# Designing an antibody Fv against a Vulcanisaeta VapC toxin

The target is a VapC family toxin from a type II toxin-antitoxin system of Vulcanisaeta.

Target sequence: MRGKYLFDASALLLLLQRGDIITRTAVIKDIYILHLTIYEIGNVLWKEAHVLKRIRDPHRTAEIVQEILKQINMLADPPLAEVLRLSLSKGLTFYDASYVYAAESMGMTLVTEDKQILKSTSSAISFKEFVDAVARDNSRH

Starting Fv, numbered sequentially along each chain: VH: QVQLVQSGAEVKKPGSSVKVSCKASGYSITYYPMHWVRQAPGQGLEWIGYIVVSQGTTEYNQKFKDKATITADESTNTAYMELSSLRSEDTAVYYCARLSQSSGYWGQGTLVTVSS VL: DIQMTQSPSTLSASVGDRVTITCSASSSIRNLHWYQQKPGKAPKLLIYTRDKRASGVPARFSGSGSGTEFTLTISSLQPDDFATYYCHQYRNGLSTFGQGTKVEVK

This is the structural model for those sequences.
């Protein structure tokens, strides 16, 4: 069995730009997000459309993103009490601790571009490291 | 304080089944996966599988997928493992464990002896 | 599935010796743990994530390694350290244990 990967919004945004990876069912079946991730992505799309004026058709863009997200696994919400305990002990925001908690408790690899998270847990890798890992697994078959 | 307390030793005949319980205290079993591990006499540790109560999912080592069934009862904060079609080679100590990348809490073990 | 092989299977040593146990994985892993088990007892976590000591574990225990090769070192063996040691990996909820290394009195 190949690794299971939990993506935060920073890594998910990079994944959404990689059509060569998104179309690979064998890879996508091992990718997970939180419900929190949906709202984070939604806020990025809002900022790109409203604040930065970079999206010609925001509604159509959101529909495309939503179709991709339907193919990605969603974890149940992490327990408030345990995430809060972790956030206080590691000096993380509750949102960051939700990702760290889920990765550590579930034995998943957290994919993120957040430098603080990368320093806070050995269960985290960058998106580049994720791409390299997927490439190595491909070449072994 | 996290504590896992397992049901007592069992002596079973070949072909029967056994259900081992693991009651958690100090946390809710919905917070972390519950793993099951066995150790045959004089042998090493073998992972059997886990339940993730919050996700409603189980995973099994391929070796045990037709042997073991892992369940949980959230209302009693208790996990269970049932072993079916027992054979003498199923004689072992069976552990429940809460495993993460930074911690490991284990039950005291349950000896299951299968003899004719 | 990841195979993990420990070396040696059995090691005879005296109090005060430096003891080194290795664990080789069939493919690269990121989070390798070490457990200590005494007869009739459940395993006890010693080292998590390659090199971090669990709470209450004496400083004489250390871990190192990456990729496919990992090492547990006991810098000066104590009477309490005669036990069996297991390497462990946990990814996607799937756990794999090495076959164990028994450290016994010489």
């Amino acid at each position: 069995m190949r690794g299971k990967y939990l993506f935060d919004a920073s890594a998910l945004l990079l994944l959404l730009q990689r059509g060569d990876i998104i179309t690979r069912t064998a890879v996508i079946k091992d990718i997970y997000i939180l419900h929190l991730t949906i709202y984070e992505i939604g806020n990025v799309l809002w900022k790109e459309a409203h604040v930065l004026k970079r999206i010609r058709d925001p509604h159509r863009t959101a529909e495309i993103v939503q179709e991709i997200l339907k193919q990605i696994n969603m974890l149940a919400d992490p327990p408030l009490a345990e995430v809060l305990r972790l956030s206080l002990s590691k000096g993380l925001t509750f949102y960051d601790a939700s990702y760290v908690y889920a990765a550590e408790s579930m034995g998943m690899t957290l994919v993120t571009e957040d430098k603080q998270i990368l320093k806070s847990t050995s269960s985290a890798i960058s998106f580049k490291e994720f791409v390299d890992a997927v490439a190595r697994d491909n070449s072994r078959h | 304080q996290v504590q896992l307390v397992q049901s007592g030793a069992e002596v079973k005949k070949p072909g029967s089944s056994v259900k081992v319980s693991c009651k958690a205290s100090g946390y809710s079993i919905t917070y972390y996966p519950m793993h099951w591990v066995r150790q045959a006499p004089g042998q090493g540790l073998e992972w059997i599988g886990y339940i993730v109560v919050s996700q409603g999912t189980t995973e099994y080592n391929q070796k045990f997928k037709d042997k073991a069934t892992i369940t949980a009862d959230e209302s009693t904060n208790t996990a269970y493992m049932e072993l079916s079609s027992l054979r003498s080679e199923d004689t072992a100590v069976y552990y429940c464990a809460r495993l993460s990348q930074s911690s490991g809490y284990w039950g005291q073990g349950t000896l299951v002896t299968v003899s004719s | 599935d990841i195979q993990m092989t420990q070396s040696p299977s059995t090691l005879s040593a005296s109090v005060g010796d430096r003891v080194t146990i290795t664990c080789s994985a069939s493919s690269s892993i990121r989070n390798l743990h070490w457990y200590q088990q005494k007869p009739g007892k459940a395993p006890k976590l010693l080292i998590y994530t390659r090199d971090k000591r669990a709470s209450g574990v004496p400083a004489r225990f250390s871990g190192s390694g990456s990729g496919t090769e990992f090492t547990l070192t006991i810098s000066s063996l104590q009477p309490d350290d005669f036990a069996t040691y297991y390497c462990h990996q946990y990814r996607n909820g799937l756990s794999t244990f090495g076959q164990g290394t028994k450290v016994e009195v010489k």

All structures and outcomes here come from computed predictions, not from measurements of binding.

## Design 1

The swaps are heavy-chain Y31F + S100H. In CDR-H1, Y31 packs against target P79 and E82 and makes a backbone hydrogen bond to target Y101. In CDR-H3, S100 only grazes target E104 and S105.

This binder should bind much less avidly than the starting design, which remains the running best. It has no reliable modelled pose, and the lost hydroxyl at 31 cannot be separated from the added bulk at 100.

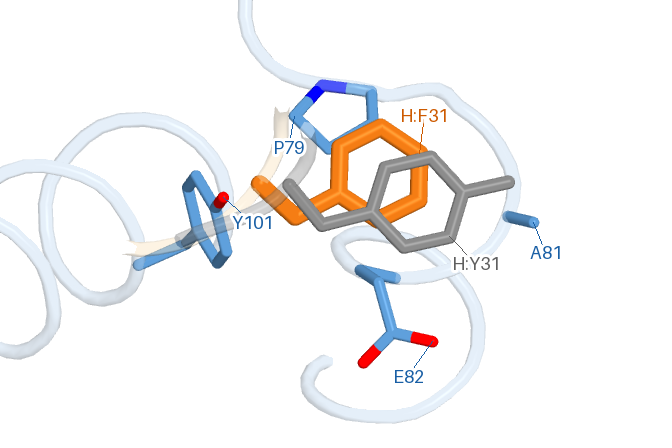
Heavy-chain Y31F, overlaid on the earlier pose near target P79, E82 and Y101, with the old side chain gray, the new one orange and target residues blue. Dashes in these pictures mark polar contacts in a single prediction; the description keeps to bonds found in a majority of the models.

## Design 2

Light-chain G93Y replaces a CDR-L3 glycine that lightly touches target G107.

The swap is predicted to be highly unfavorable for binding, and the Fv's placement becomes uncertain. Glycine allows backbone shapes that other residues resist, so the loop may need that freedom or lack room for a ring.

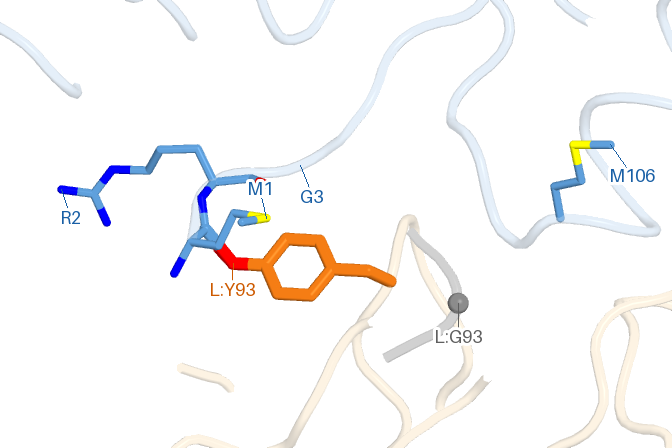
Light-chain G93Y with target M1, R2, G3 and M106.

## Design 3

Heavy-chain Q55Y changes a CDR-H2 glutamine that lies against target L75 and hydrogen-bonds to the backbone of target A76.

Relative to the running best, the swap greatly weakens the predicted association. No dependable pose emerges. A slender, flexible amide probably suits this exposed target backbone better than a rigid ring.

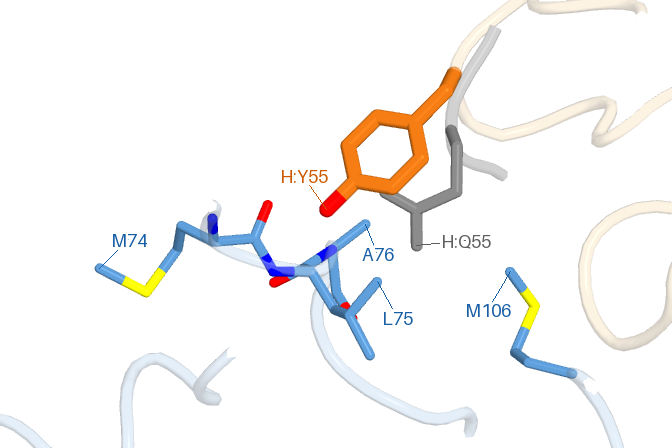
Heavy-chain Q55Y, overlaid on the earlier pose near target M74, L75 and A76.

## Design 4

Heavy-chain P33Q + light-chain R30Y alters CDR-H1 and CDR-L1. P33 rests on target S105 and M106, and R30 on target I125.

With both in place, the binder is expected to underperform the running best by far. Its contacts cannot be assigned. Losing proline's compact, loop-stiffening ring could matter, as could losing arginine's reach and charge.

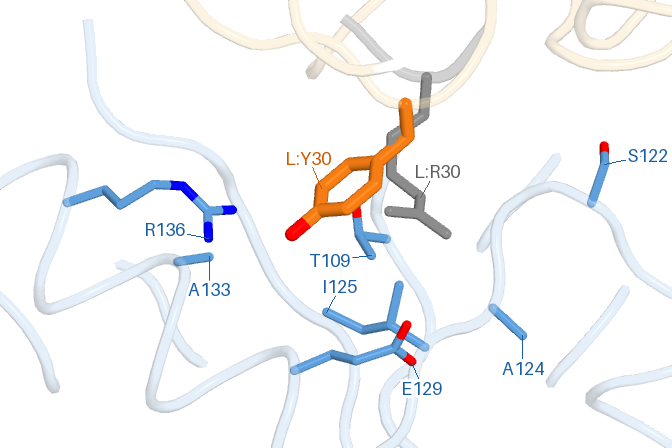
Light-chain R30Y with target S122, I125 and E129.

## Design 5

The swaps are heavy-chain Y31V + light-chain G93L. Y31 contacts target P79, E82 and Y101, while G93 brushes target G107.

The pair is a large predicted loss for binding and leaves the pose unresolved. Valine offers less packing surface than tyrosine, and leucine again displaces the loop glycine. Either could be responsible.

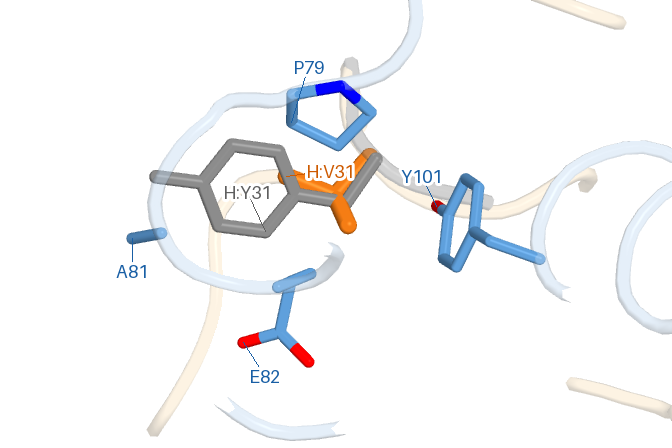
Heavy-chain Y31V with target P79, E82 and Y101.

## Design 6

Heavy-chain Q55Y + light-chain R91T replaces the glutamine beside target L75 and A76, along with a CDR-L3 arginine that just reaches target G107.

This binder should bind far less avidly than the running best, and it has no trustworthy pose. Q55Y alone gives a similar result, so R91T evidently offers no rescue, though its own effect is unknown.

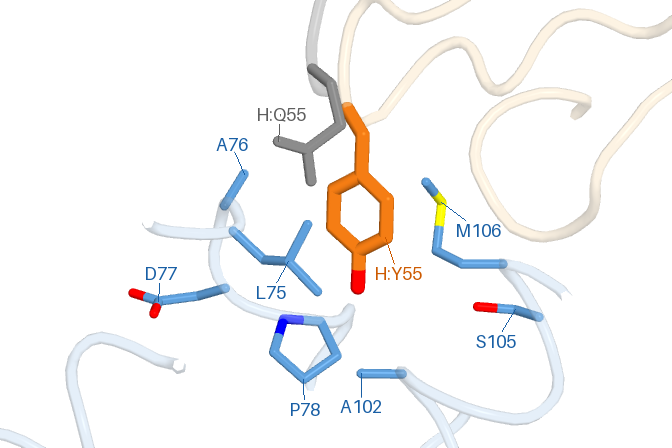
Heavy-chain Q55Y with target L75, A76, D77 and M106.

## Design 7

Heavy-chain Y50F + S102A removes two hydroxyls. Y50 in CDR-H2 has marginal contact with target K4, as does S102 in CDR-H3 with target E104.

The combination is computed to be very unfavorable for binding, with no settled pose. Such faint contacts do not explain the result, although either hydroxyl might support the antibody's own loops.

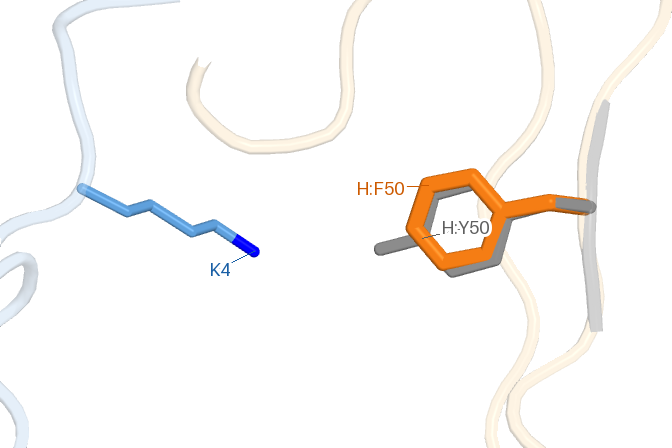
Heavy-chain Y50F, overlaid on the earlier pose near target K4.

## Design 8

Heavy-chain V52L + Q55W enlarges two CDR-H2 residues. V52 sits against target M106, and Q55 meets target L75 and A76.

Relative to the running best, the pair weakens the modelled association. The pose is uncertain. Poor tolerance of a ring at 55 would agree with Q55Y, but leucine may also crowd the target methionine.

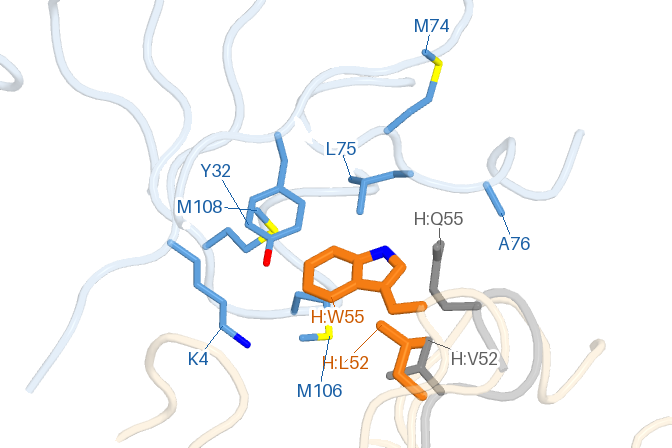
Heavy-chain V52L + Q55W with target M74, L75, A76 and M106.

## Design 9

Heavy-chain Y31I changes only the tyrosine that contacts target P79, E82 and Y101.

With this swap, the binder is predicted to fall far short of the running best, and it cannot be placed reliably. Hydrophobicity alone seems insufficient here, perhaps because a branched side chain cannot cover target P79 as a flat ring does.

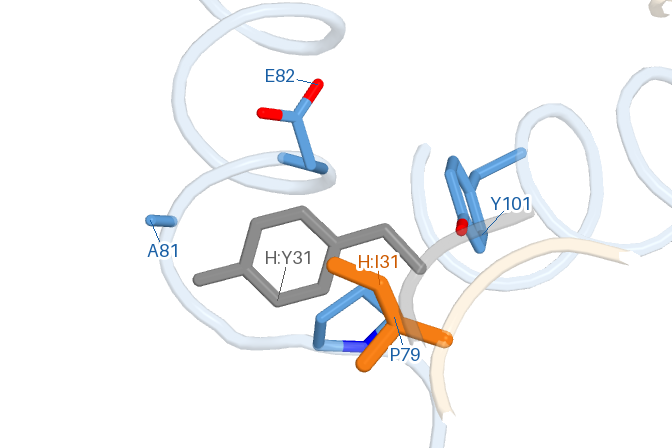
Heavy-chain Y31I with target P79, E82 and Y101.

## Design 10

Light-chain N92S shortens a CDR-L3 asparagine that packs against target G3 and shares a backbone-to-backbone hydrogen bond with target G107.

The swap is a major predicted loss for binding, and the pose is no longer well defined. Serine could in principle make the same backbone bond, so asparagine's side chain probably matters for packing or loop shape.

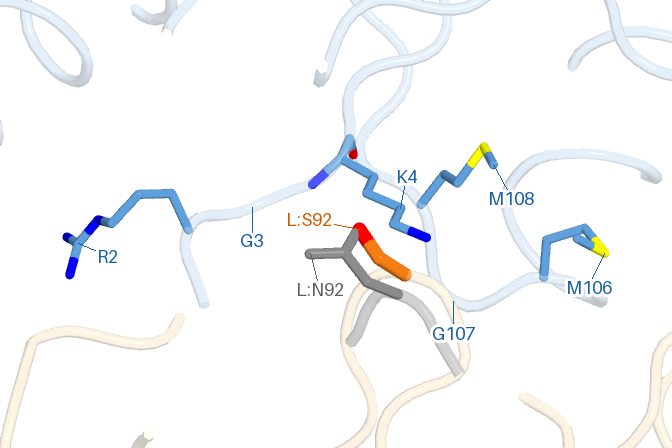
Light-chain N92S, overlaid on the earlier pose near target G3, K4 and G107.

## Design 11

The swaps are heavy-chain E59D + light-chain N92W. E59 in CDR-H2 forms a salt bridge with target K4, and N92 contacts target G3 and G107.

This binder should bind less avidly than the running best. Its contacts are unresolved. Aspartate keeps the charge but may be too short to reach the lysine, while tryptophan may overfill the asparagine's site.

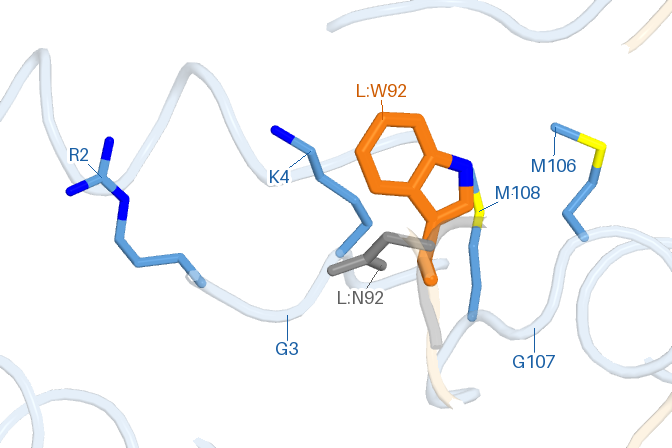
Light-chain N92W with target G3, K4 and G107.

## Design 12

Heavy-chain Y31W replaces the tyrosine beside target P79, E82 and Y101 with a larger ring system.

The swap is predicted to be favorable for binding, and this design becomes the running best. W31 retains the packing and the backbone hydrogen bond. Elsewhere, heavy-chain Q55 gains a hydrogen bond to the backbone of target M74, and light-chain R30 gains one to that of target S122. The broad indole may seat the Fv better, and the tyrosine hydroxyl appears dispensable.

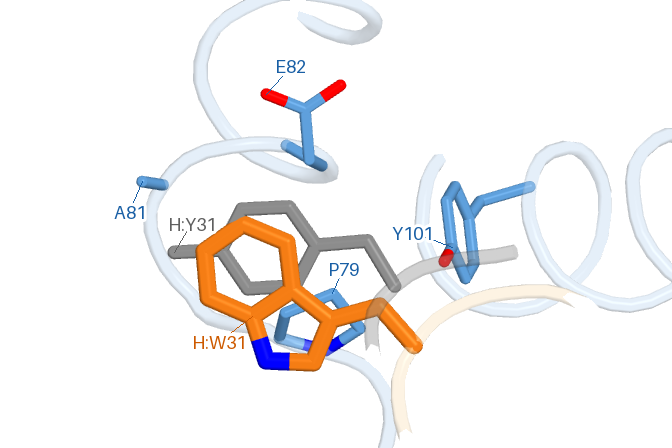
Heavy-chain Y31W with target P79, E82 and Y101.

## Design 13

Light-chain L94I changes a CDR-L3 leucine that touches target M1 in the starting design but has no consistent target contact in the running best.

The swap strengthens the predicted association and is carried forward with Y31W. I94 also lacks a lasting contact, although light-chain R30 regains its packing against target I125. The benefit is probably indirect, perhaps through loop shape.

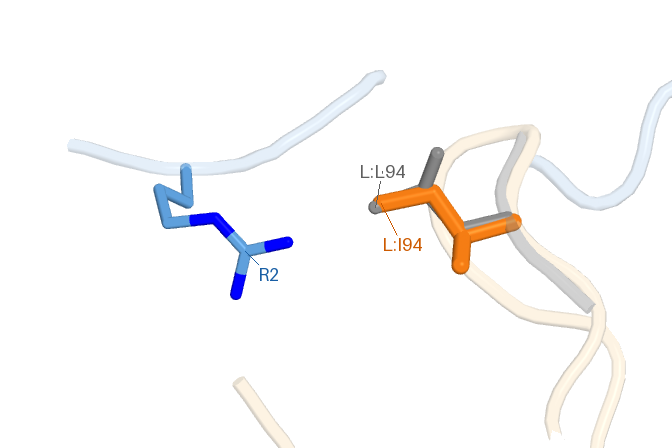
Light-chain L94I with target R2.

## Design 14

Light-chain I94T puts a polar residue in place of the isoleucine, which makes no persistent target contact.

With threonine in place, the binder is expected to underperform the running best, so I94 stays. T94 makes no stable contact either, leaving the result unexplained by the interface. Both residues branch at the beta carbon, so isoleucine's larger nonpolar surface may matter too.

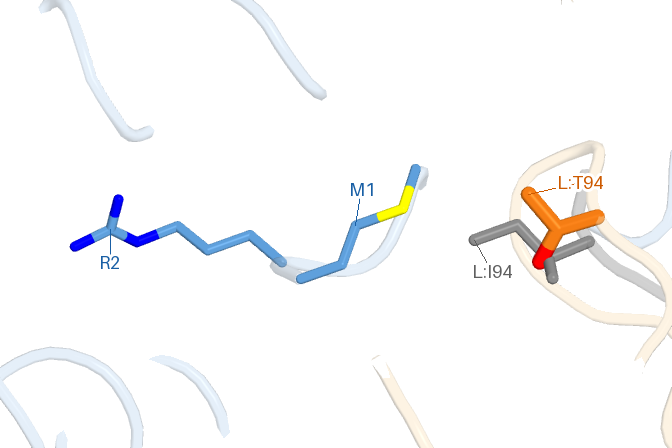
Light-chain I94T with target M1 and R2.

## Design 15

Light-chain Y90N replaces a CDR-L3 tyrosine that lies across target S105, M106 and G107 and hydrogen-bonds to the backbone of the first two.

The swap is a large computed loss for binding, with no credible pose. Tyrosine seems well suited to the end of this target helix, combining a packing ring with a distant hydroxyl. Asparagine has neither that surface nor that reach.

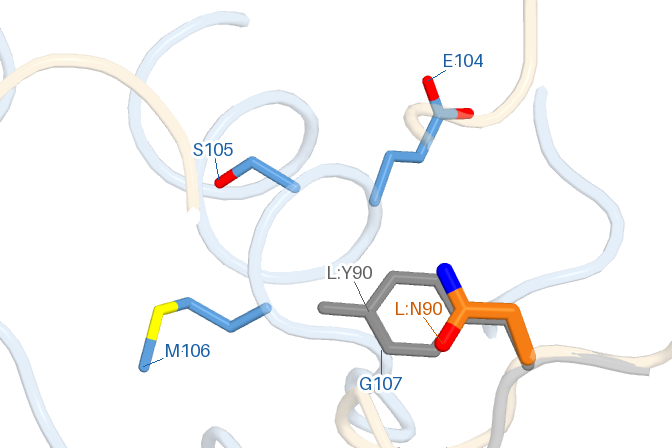
Light-chain Y90N, overlaid on the earlier pose near target S105, M106 and G107.

## Design 16

Light-chain R50L changes a CDR-L2 arginine that skims target S122.

This binder should bind less avidly than the running best. L50 has no regular target contact, and light-chain N31 loses a hydrogen bond to target S123. Light-chain N92 gains packing against target K4, and light-chain G93 a backbone bond with target M106, apparently without compensating. Arginine may help position the light chain along this polar target loop.

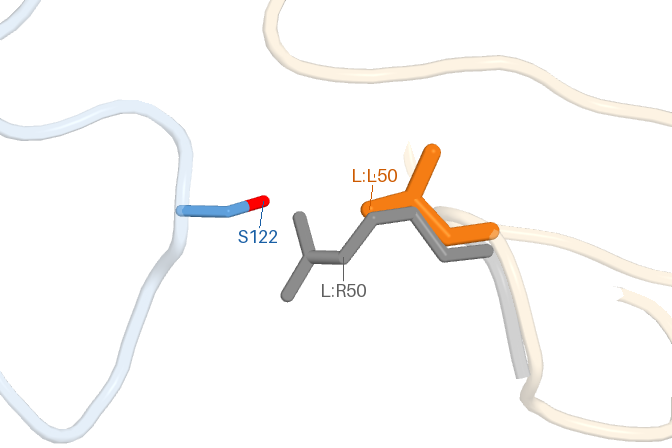
Light-chain R50L with target S122.

## Design 17

The swaps are heavy-chain Y32D + light-chain R91Q. Y32 in CDR-H1 hydrogen-bonds to target E82 and packs against target E82, Y101 and S105. R91 grazes target G107 and T109.

The pair is predicted to be favorable for binding, and both swaps are kept. D32 hydrogen-bonds to target Y101 and S105 and still packs against Y101, while Q91 only brushes target G107. Heavy-chain W31 gives up its packing on target E82 and its backbone bond to target Y101. It now packs against target A76 and D77 and hydrogen-bonds to the A76 backbone.

A small carboxylate suits the two target hydroxyls and may free room for the indole to shift. Neither swap appears alone, however, so the credit cannot be divided.

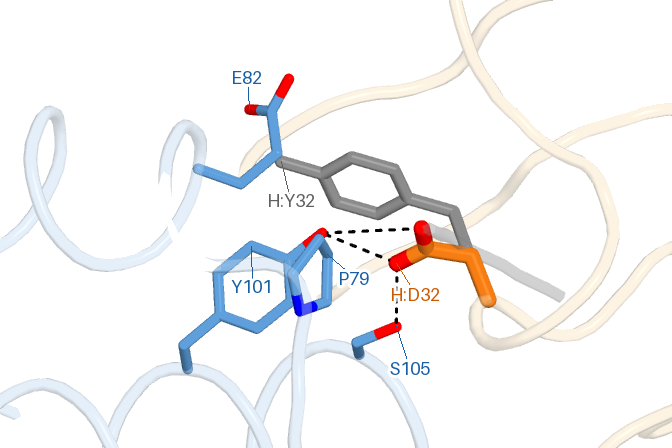
Heavy-chain Y32D with target P79, E82, Y101 and S105.

## The best design

Design 17 is best overall, carrying heavy-chain Y31W + Y32D and light-chain R91Q + L94I. It has a confidently modelled interface and is predicted to bind far better than the starting Fv.

Final sequence: VH: QVQLVQSGAEVKKPGSSVKVSCKASGYSITWDPMHWVRQAPGQGLEWIGYIVVSQGTTEYNQKFKDKATITADESTNTAYMELSSLRSEDTAVYYCARLSQSSGYWGQGTLVTVSS VL: DIQMTQSPSTLSASVGDRVTITCSASSSIRNLHWYQQKPGKAPKLLIYTRDKRASGVPARFSGSGSGTEFTLTISSLQPDDFATYYCHQYQNGISTFGQGTKVEVK

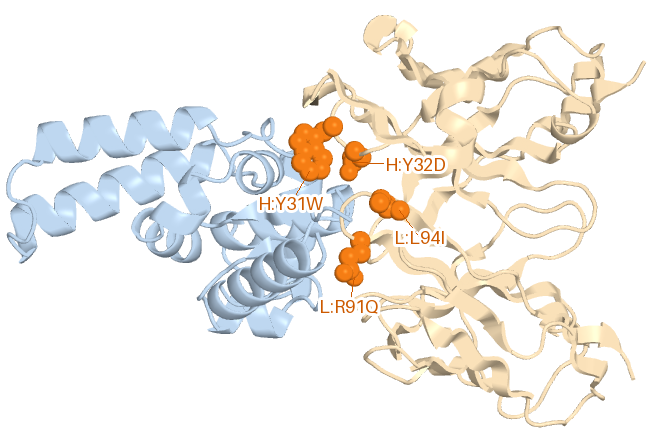
The final complex, with the target pale blue, the binder pale orange and side chains that differ from the start as orange spheres.

## What this target wants from a binder

The predictions favor a broad aromatic side chain at heavy-chain 31, where tryptophan spans target A76 to P79 along with Y101, A102, S105 and M106. Beside it, aspartate at heavy-chain 32 accepts hydrogen bonds from target Y101 and S105, though it is tested only with light-chain Q91. Compact heavy-chain P33 and V52 cover target M106, while heavy-chain Q55 lies against target L75 and heavy-chain E59 pairs with target K4. In CDR-H3, R98 and Q101 hydrogen-bond to target Y101 and E104, respectively.

On the light chain, the predictions favor tyrosine at 90, asparagine at 92 and glycine at 93, all bonding to the target backbone between S105 and G107. Light-chain R30 and N31 hold the target loop from S122 to I125. Arginine at light-chain 50 and isoleucine at light-chain 94 seem to help indirectly.

The predictions disfavor branched aliphatic residues at heavy-chain 31, large rings at heavy-chain 55, smaller residues at light-chain 90 or 92, and bulk at light-chain 93. Even residues with little target contact can be costly to change.